Side-chain recognition between a minibinder and an Escherichia coli transcriptional regulator

An arginine on one of the target's helices meets the binder in two ways at once: it pairs with an aspartate, and it lies against a phenylalanine, a methionine and an isoleucine. The target is a DNA-binding transcriptional regulator from Escherichia coli, possibly a single domain of it, and its partner is a helical minibinder of 94 residues. All structures and outcomes here are predictions, with no experimental measurement behind them.

Target sequence: MSRSQNLRHNVINQVIEDMARGNIPSPLPSQSGLAEMYNISRTTVRHILQHLSACGVLTLVGKNYVIARKPEQNDGFDCITAR

Starting binder: SKSLADQTLEALDKVAPKYERAARFFDPVMDEMEEQGVDVDADYETMNKMIDVAEDVFDLSKEEVKKKIDKLLENSDDKEIIAKFKKVVLKRLS

A model of the two together, with the target as the first chain:
């Protein structure tokens, strides 16, 4: 795994764990706020959240993402979308 | 089966060159706007539409980029941020 992939993987794990533990509010902070919180680009935030929305974890309600289905900390997880 | 984190990483890796390239354009634009006193904390819909432009900027002419931003400006309630975005983007494409 490249250095960039490792950093991305670590951030994704941190975001998901924070959601699972209730450490991210619902509705979510702004996209810029999340980018700052996790020290990643706004475009990376966009793509993380779009995937989590496709999986049913998040849903966009009006102008805000809300947590629709809290991820589980310890379990494997099959997204609704294809592998 | 894969964990949610692994599935998310795979999804991002499929398109990583596009959004990583877009970030190198988009974040400096947003930083410049913020330096000019613009509140860059738009809602997710508006932010995603501006990011759409940044993801496409390398595949479009300057005039096509201008048209996309003009369309966004017409259709949005957040006119101030989008107007500033337009000015900064077009300046950087000059």
């Amino acid at each position: 795994m490249s250095r960039s992939q490792n950093l991305r993987h670590n951030v994704i794990n941190q975001v998901i764990e924070d959601m699972a533990r209730g450490n991210i509010p619902s509705p979510l902070p702004s996209q810029s706020g999340l980018a700052e919180m996790y020290n990643i680009s706004r475009t990376t935030v966009r793509h993380i959240l779009q995937h989590l929305s496709a999986c049913g974890v998040l849903t966009l309600v009006g102008k805000n993402y809300v947590i629709a289905r809290k991820p589980e900390q310890n379990d494997g997880f099959d997204c609704i979308t294809a592998r | 089966s894969k964990s949610l984190a692994d599935q998310t990483l795979e999804a991002l890796d499929k398109v990583a060159p596009k959004y990583e390239r877009a970030a190198r354009f988009f974040d400096p634009v947003m930083d410049e706007m913020e330096e000019q006193g613009v509140d860059v904390d738009a809602d997710y819909e508006t932010m995603n539409k501006m990011i759409d432009v940044a993801e496409d900027v390398f595949d479009l002419s300057k005039e096509e980029v201008k048209k996309k931003i003009d369309k966004l400006l017409e259709n949005s309630d957040d006119k101030e941020i989008i107007a500033k975005f337009k000015k900064v983007v077009l300046k950087r494409l000059s």

The binder's first helix runs from a hydrophobic patch around target I16, L52 and F77 to that arginine, R42, while its second helix faces target Q31 and R46. Each step makes substitutions in the reference, the best binder so far.

Step 1 is A22→M + Y44→N. Binder A22 only grazes target T43, whereas Y44, on the second helix, hydrogen-bonds to the backbone of target P29 and Q31 and rests against S30, L49 and Y65. The predicted consequence for complex formation is a loss. M22 adds no contact. N44 bonds to target Q31 and K63 and still touches Y65, but probably cannot replace the ring's broad packing.

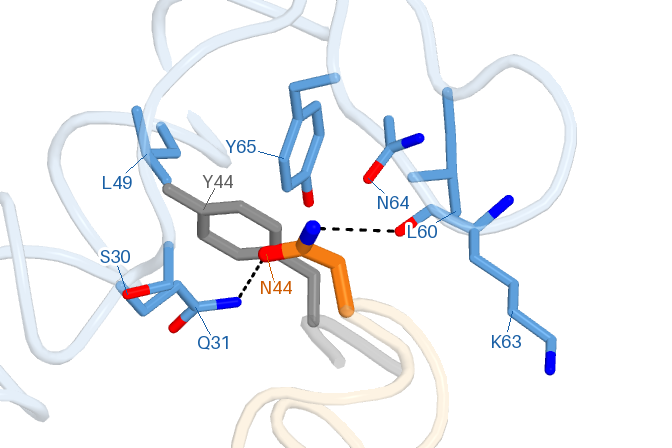
Y44→N near target Q31, L49, K63 and Y65, with the old side chain gray, the new one orange and target residues blue. Throughout, dashed lines are the polar contacts of just the one model drawn; the description keeps to bonds found in a majority of the models.

Step 2 is D27→N + E55→V. Binder D27, on the first helix, touches target S41 and forms a salt bridge with R42; E55, on the second, hydrogen-bonds to target H47. Assessed in the model, this binder falls far short of the reference. N27 merely brushes the arginine and V55 has no stable contact. Either missing carboxylate could account for the loss.

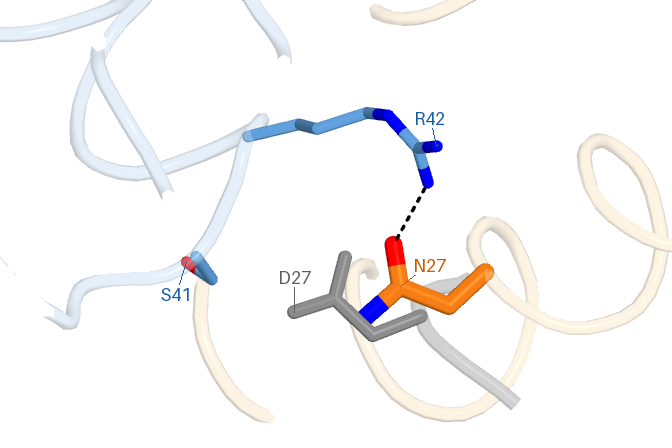
D27→N beside target S41 and R42.

Step 3, L4→K + L9→R, alters the start of the first helix. Binder L4 sits against target I16, L52, C55 and F77, and L9 against target M1, R8, H9 and I12. The variant's predicted standing is below the reference. The binder shifts, with K4 bonding to target N74 and R9 touching only target H9. A charge at position 4 plausibly suits the hydrophobic patch poorly.

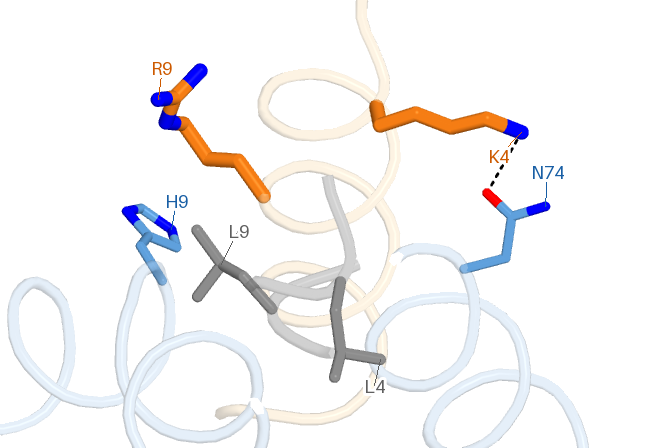
L4→K + L9→R with target H9 and N74, the old binder superimposed on the new pose.

Step 4 is S1→Y + L12→Y. The binder's terminal S1 skims target D78, and L12, in the first helix, lies against target H47 and I48. With these substitutions, predicted binding drops sharply. Y1 reaches target G76, while Y12 meets target R8 and H47 but leaves I48. The tyrosine may be too large for the leucine's place.

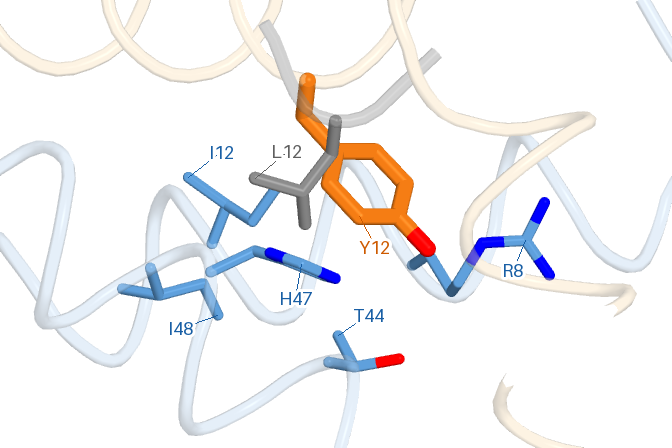
L12→Y among target R8, I12, T44, H47 and I48.

Step 5, L4→V + L12→R, replaces the binder leucine on the hydrophobic patch and the one against target H47 and I48. The computed effect on complex formation is a large loss. The pose moves, V4 has no lasting contact, and R12 ends up against target F77. Shortening one nonpolar side chain and charging the other likely unseats the helix.

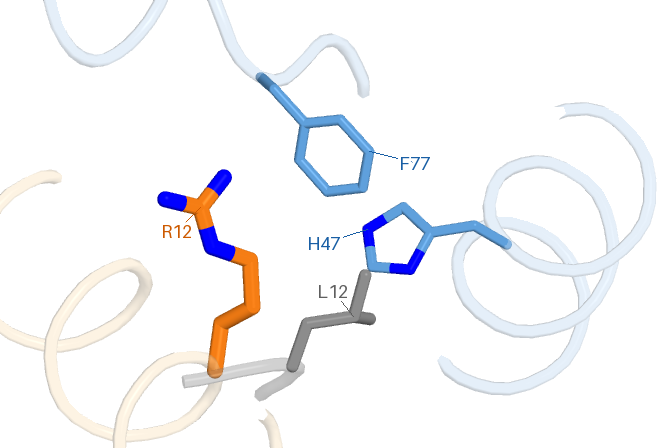
L12→R with target H47 and F77, the old binder superimposed on the new pose.

Step 6 is D27→L + Y44→K. Binder D27 pairs with target R42, and Y44 spans target P29 to Q31, L49 and Y65. On computational assessment, the binder greatly underperforms the reference. No reliable arrangement of the complex emerges, so new contacts cannot be described. Removing a salt bridge and an aromatic anchor together is a plausible cause.

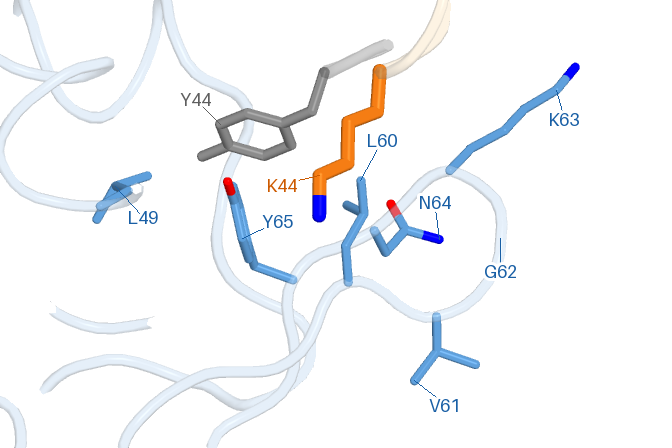
Y44→K near target L49, L60, K63 and Y65, the variant overlaid on the earlier pose.

Step 7 is Y19→E + V88→I. Binder Y19, midway along the first helix, lies on target T43, T44 and H47, while V88, in the fourth helix, has no regular partner on the target. The variant is predicted to rank below the reference. E19 keeps the tyrosine's partners and adds hydrogen bonding to target T44, and I88 stays uninvolved. These local contacts do not explain the decline.

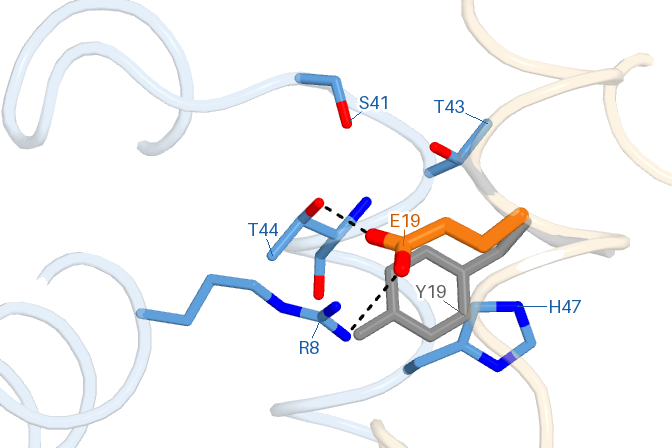
Y19→E beside target T43, T44 and H47.

Step 8 is Q7→E + A22→Q, both in the first helix. Binder Q7 hydrogen-bonds to the backbone of target F77 and C79, and A22 grazes target T43. If both changes are made, modelled binding goes down. E7 only skims target H51 and C79, and Q22 holds no contact. Glutamine can donate hydrogen bonds to backbone carbonyls and glutamate cannot, which may be the difference.

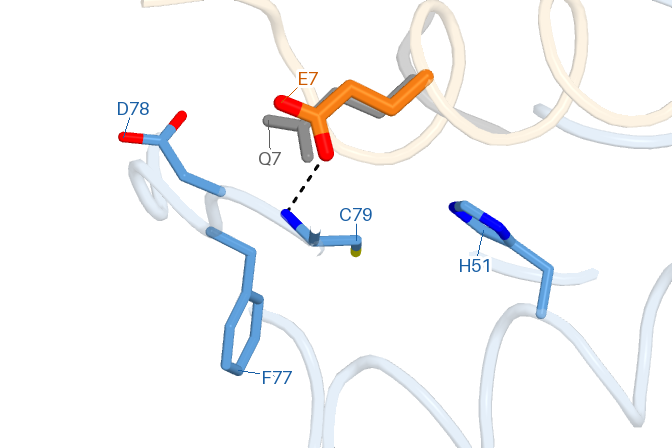
Q7→E with target H51, F77, D78 and C79.

Step 9 is L9→A + D27→Y. Binder L9 covers target M1, R8, H9 and I12, and D27 pairs with target R42. The predicted consequence for the complex is a heavy loss. A9 retains only target H9. Y27 bonds to target Q31 and lies along R42 and T43, but this apparently fails to repay the lost charge pair and leucine packing.

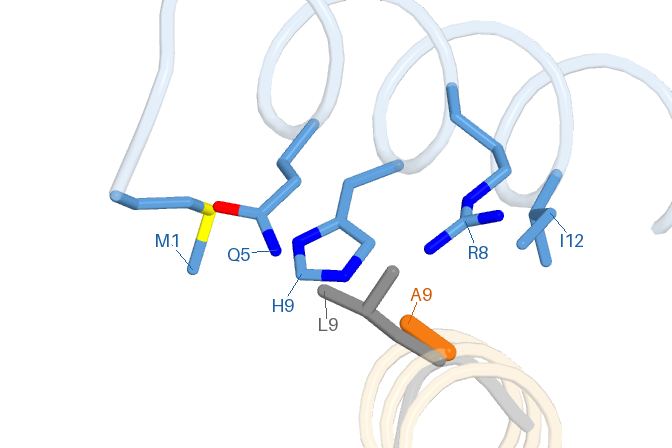
L9→A among target M1, Q5, R8, H9 and I12.

Step 10 is L12→V + V15→N. Binder L12 contacts target H47 and I48, and V15, a turn further on, brushes the same histidine. Assessed in the model, the binder outperforms the reference, and both substitutions are carried forward. V12 keeps both of the leucine's partners, while N15 makes no persistent contact. A smaller nonpolar group may fit more comfortably, though the contacts offer no clear explanation and neither change is tested alone.

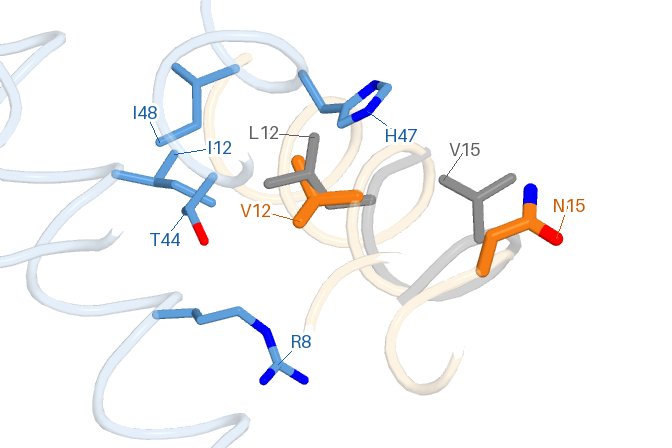
L12→V + V15→N near target R8, I12, H47 and I48.

Step 11 is L9→K + V40→A. Binder L9 now touches target Q5, R8, H9 and I12, and the loop residue V40 grazes target S32 and R42. The variant's computed standing is above the reference, which it replaces. K9 stays against target H9 and I12 and gains a hydrogen bond to N13; A40 has no stable contact. Lysine may suit this spot because its carbon chain packs while its amine bonds, although A40 could also contribute.

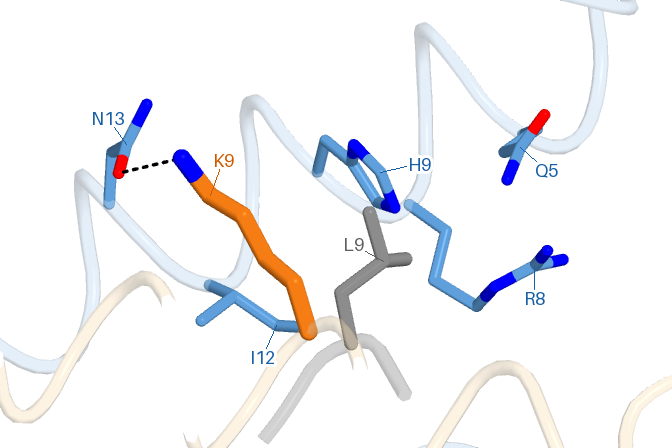
L9→K with target Q5, R8, H9, I12 and N13.

Step 12, D27→K + E55→S, changes the binder acids that engage target R42 and H47, respectively. With this pair, expected binding falls steeply. The binder cannot be placed with confidence, leaving its contacts unknown. Repulsion between the new lysine and the target arginine is a reasonable inference, perhaps compounded by removal of the histidine's partner.

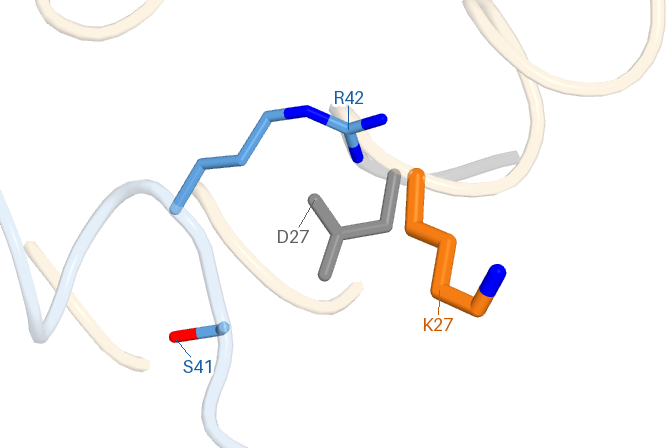
D27→K beside target S41 and R42, the variant overlaid on the earlier pose.

Step 13 is A16→L + Y44→K. Binder A16, in the first helix, just reaches target R8, while Y44 fills the site between target P29, Q31, L49 and Y65. The modelled effect on complex formation is a large loss. L16 leans on target R8, and K44 touches only target L60. As with asparagine at position 44, the missing ring is the likeliest cause.

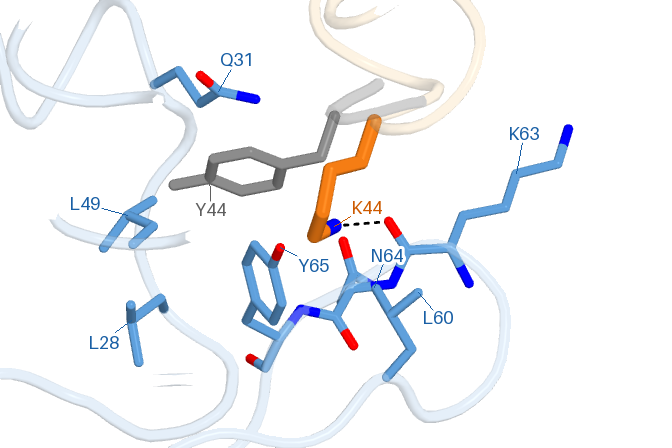
Y44→K among target Q31, L49, L60 and Y65.

Step 14 is V12→F + D43→Y. Binder V12 now nestles against target R8, I12 and I48, and D43, in the loop before the second helix, forms a salt bridge with target K63. The resulting binder is predicted to underperform the reference by a wide margin. F12 adds target H47, but Y43 holds nothing, and binder Y19 loses target T43 and T44. Crowding by the phenyl ring and the broken salt bridge may both matter.

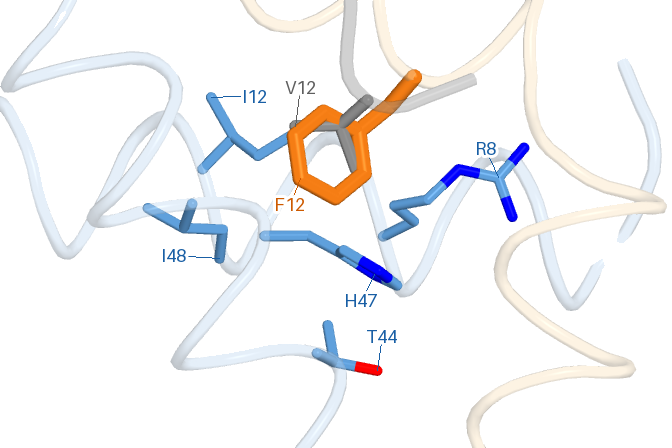
V12→F among target R8, I12, T44, H47 and I48.

Step 15, V12→W + D27→S, replaces the same binder valine, against target R8, I12 and I48, and the aspartate paired with target R42. Its predicted standing is far below the reference. W12 extends to target T44 and H47, S27 only skims target T43, and binder D13 loses its salt bridge to target R8. Bulk at position 12 again seems to disturb its neighbours, though the missing acid could be enough by itself.

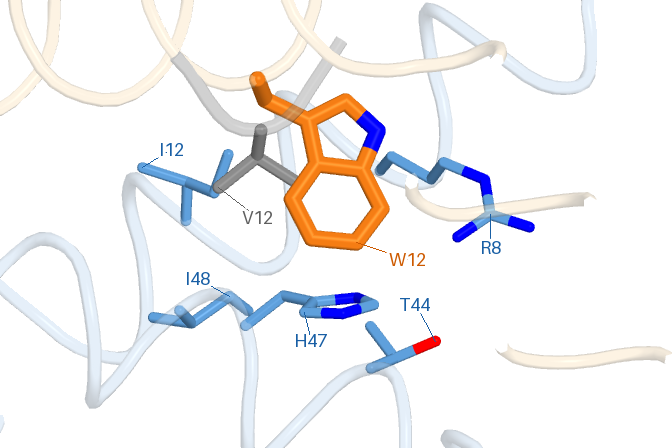
V12→W among target R8, I12, T44, H47 and I48.

Step 16 is D13→P + I51→L. Binder D13 bonds to target Q5 and H9 and pairs with R8, while I51, on the second helix, rests on target R42, T43 and R46. If these substitutions are made, computed binding goes far down. No dependable pose is found. Proline removes the charge and probably distorts the first helix, so little can be concluded about the leucine.

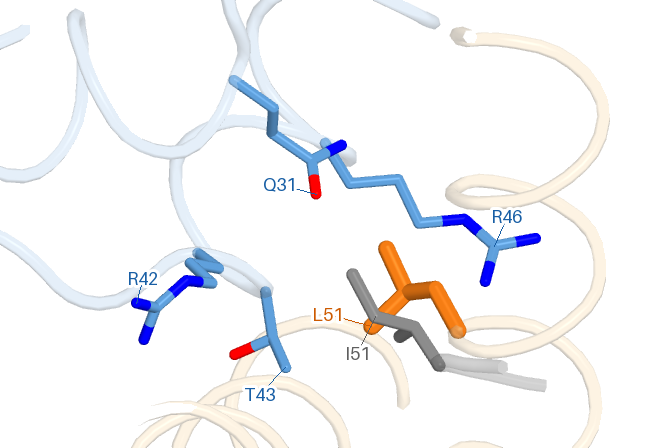
I51→L near target Q31, R42, T43 and R46, the variant overlaid on the earlier pose.

Step 17 is A16→V + D52→E. Binder A16 grazes target R8, and D52, on the second helix, pairs with target R46. The predicted consequence for complex formation is a large loss. Both new residues keep the old contacts, which therefore do not explain it. Binder E20 does lose target S4 and R8, suggesting an indirect disturbance.

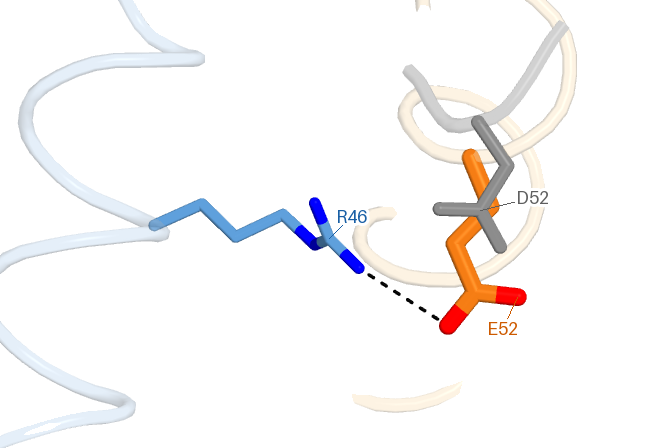
D52→E beside target R46.

Step 18 is D27→E + I51→D. Binder D27 pairs with target R42, and I51 lies against target R42, T43 and R46. Assessed in the model, the binder outperforms the reference, and both substitutions are kept. E27 preserves the salt bridge, bonds to the backbone of target R42 and touches S41. D51 hydrogen-bonds to target T43 and pairs with R46. Longer reach and added negative charge probably complement the two arginines, though their shares cannot be separated.

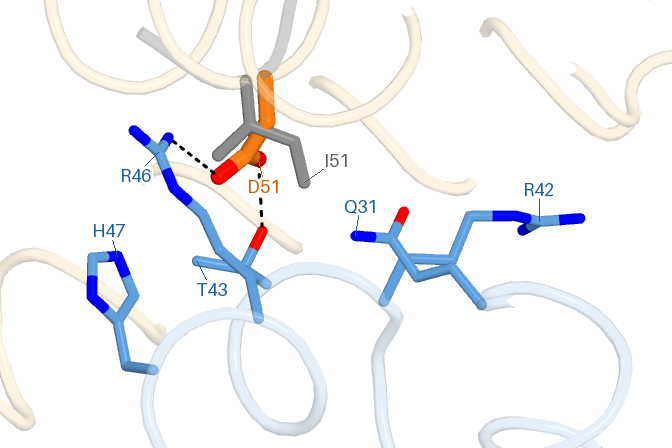
I51→D among target Q31, R42, T43, R46 and H47.

The best design overall carries L9→K + L12→V + V15→N + D27→E + V40→A + I51→D. It is predicted to bind far better than the starting binder, with a confidently modelled interface.

Final binder: SKSLADQTKEAVDKNAPKYERAARFFEPVMDEMEEQGVDADADYETMNKMDDVAEDVFDLSKEEVKKKIDKLLENSDDKEIIAKFKKVVLKRLS

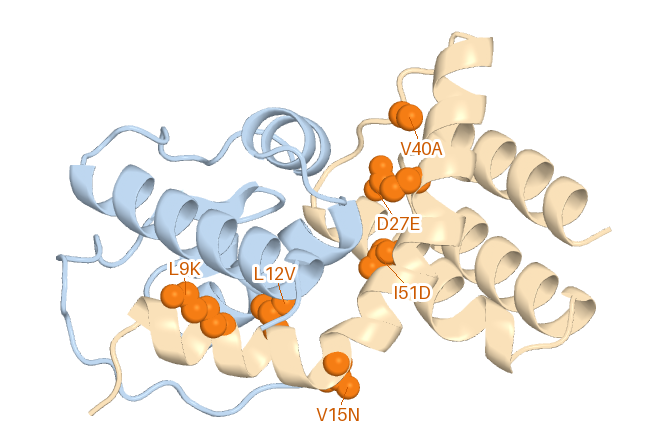
The final complex, with the target pale blue, the binder pale orange and side chains that differ from the start as orange spheres.

The predictions favor an acidic binder surface opposite target R42 and R46. Binder E27 and E34 pair with the first arginine, and D51, D52 and E55 with the second. Every variant without a carboxylate at position 27 fares much worse. Charge alone is no guarantee, since the pair containing D52→E also loses heavily.

On either side of this charged centre, the predictions favor well-fitted packing: binder Y44 against target P29 to Q31, L49 and Y65, binder L4 on the hydrophobic patch, and a compact nonpolar residue such as valine at position 12. Polar support comes from binder Q7 at the backbone of target F77, K9 at target N13, and D13 and E20 at target R8, while Y19 covers target T43 and H47.

The changes to avoid, by the same predictions, are aromatic residues or arginine at binder position 12, a neutral or positive residue at 27, loss of the ring at 44, a shorter or charged residue at 4, and proline within the first helix. Because all substitutions come in pairs, the preferences that recur with different partners, at positions 12, 27 and 44, are the best supported.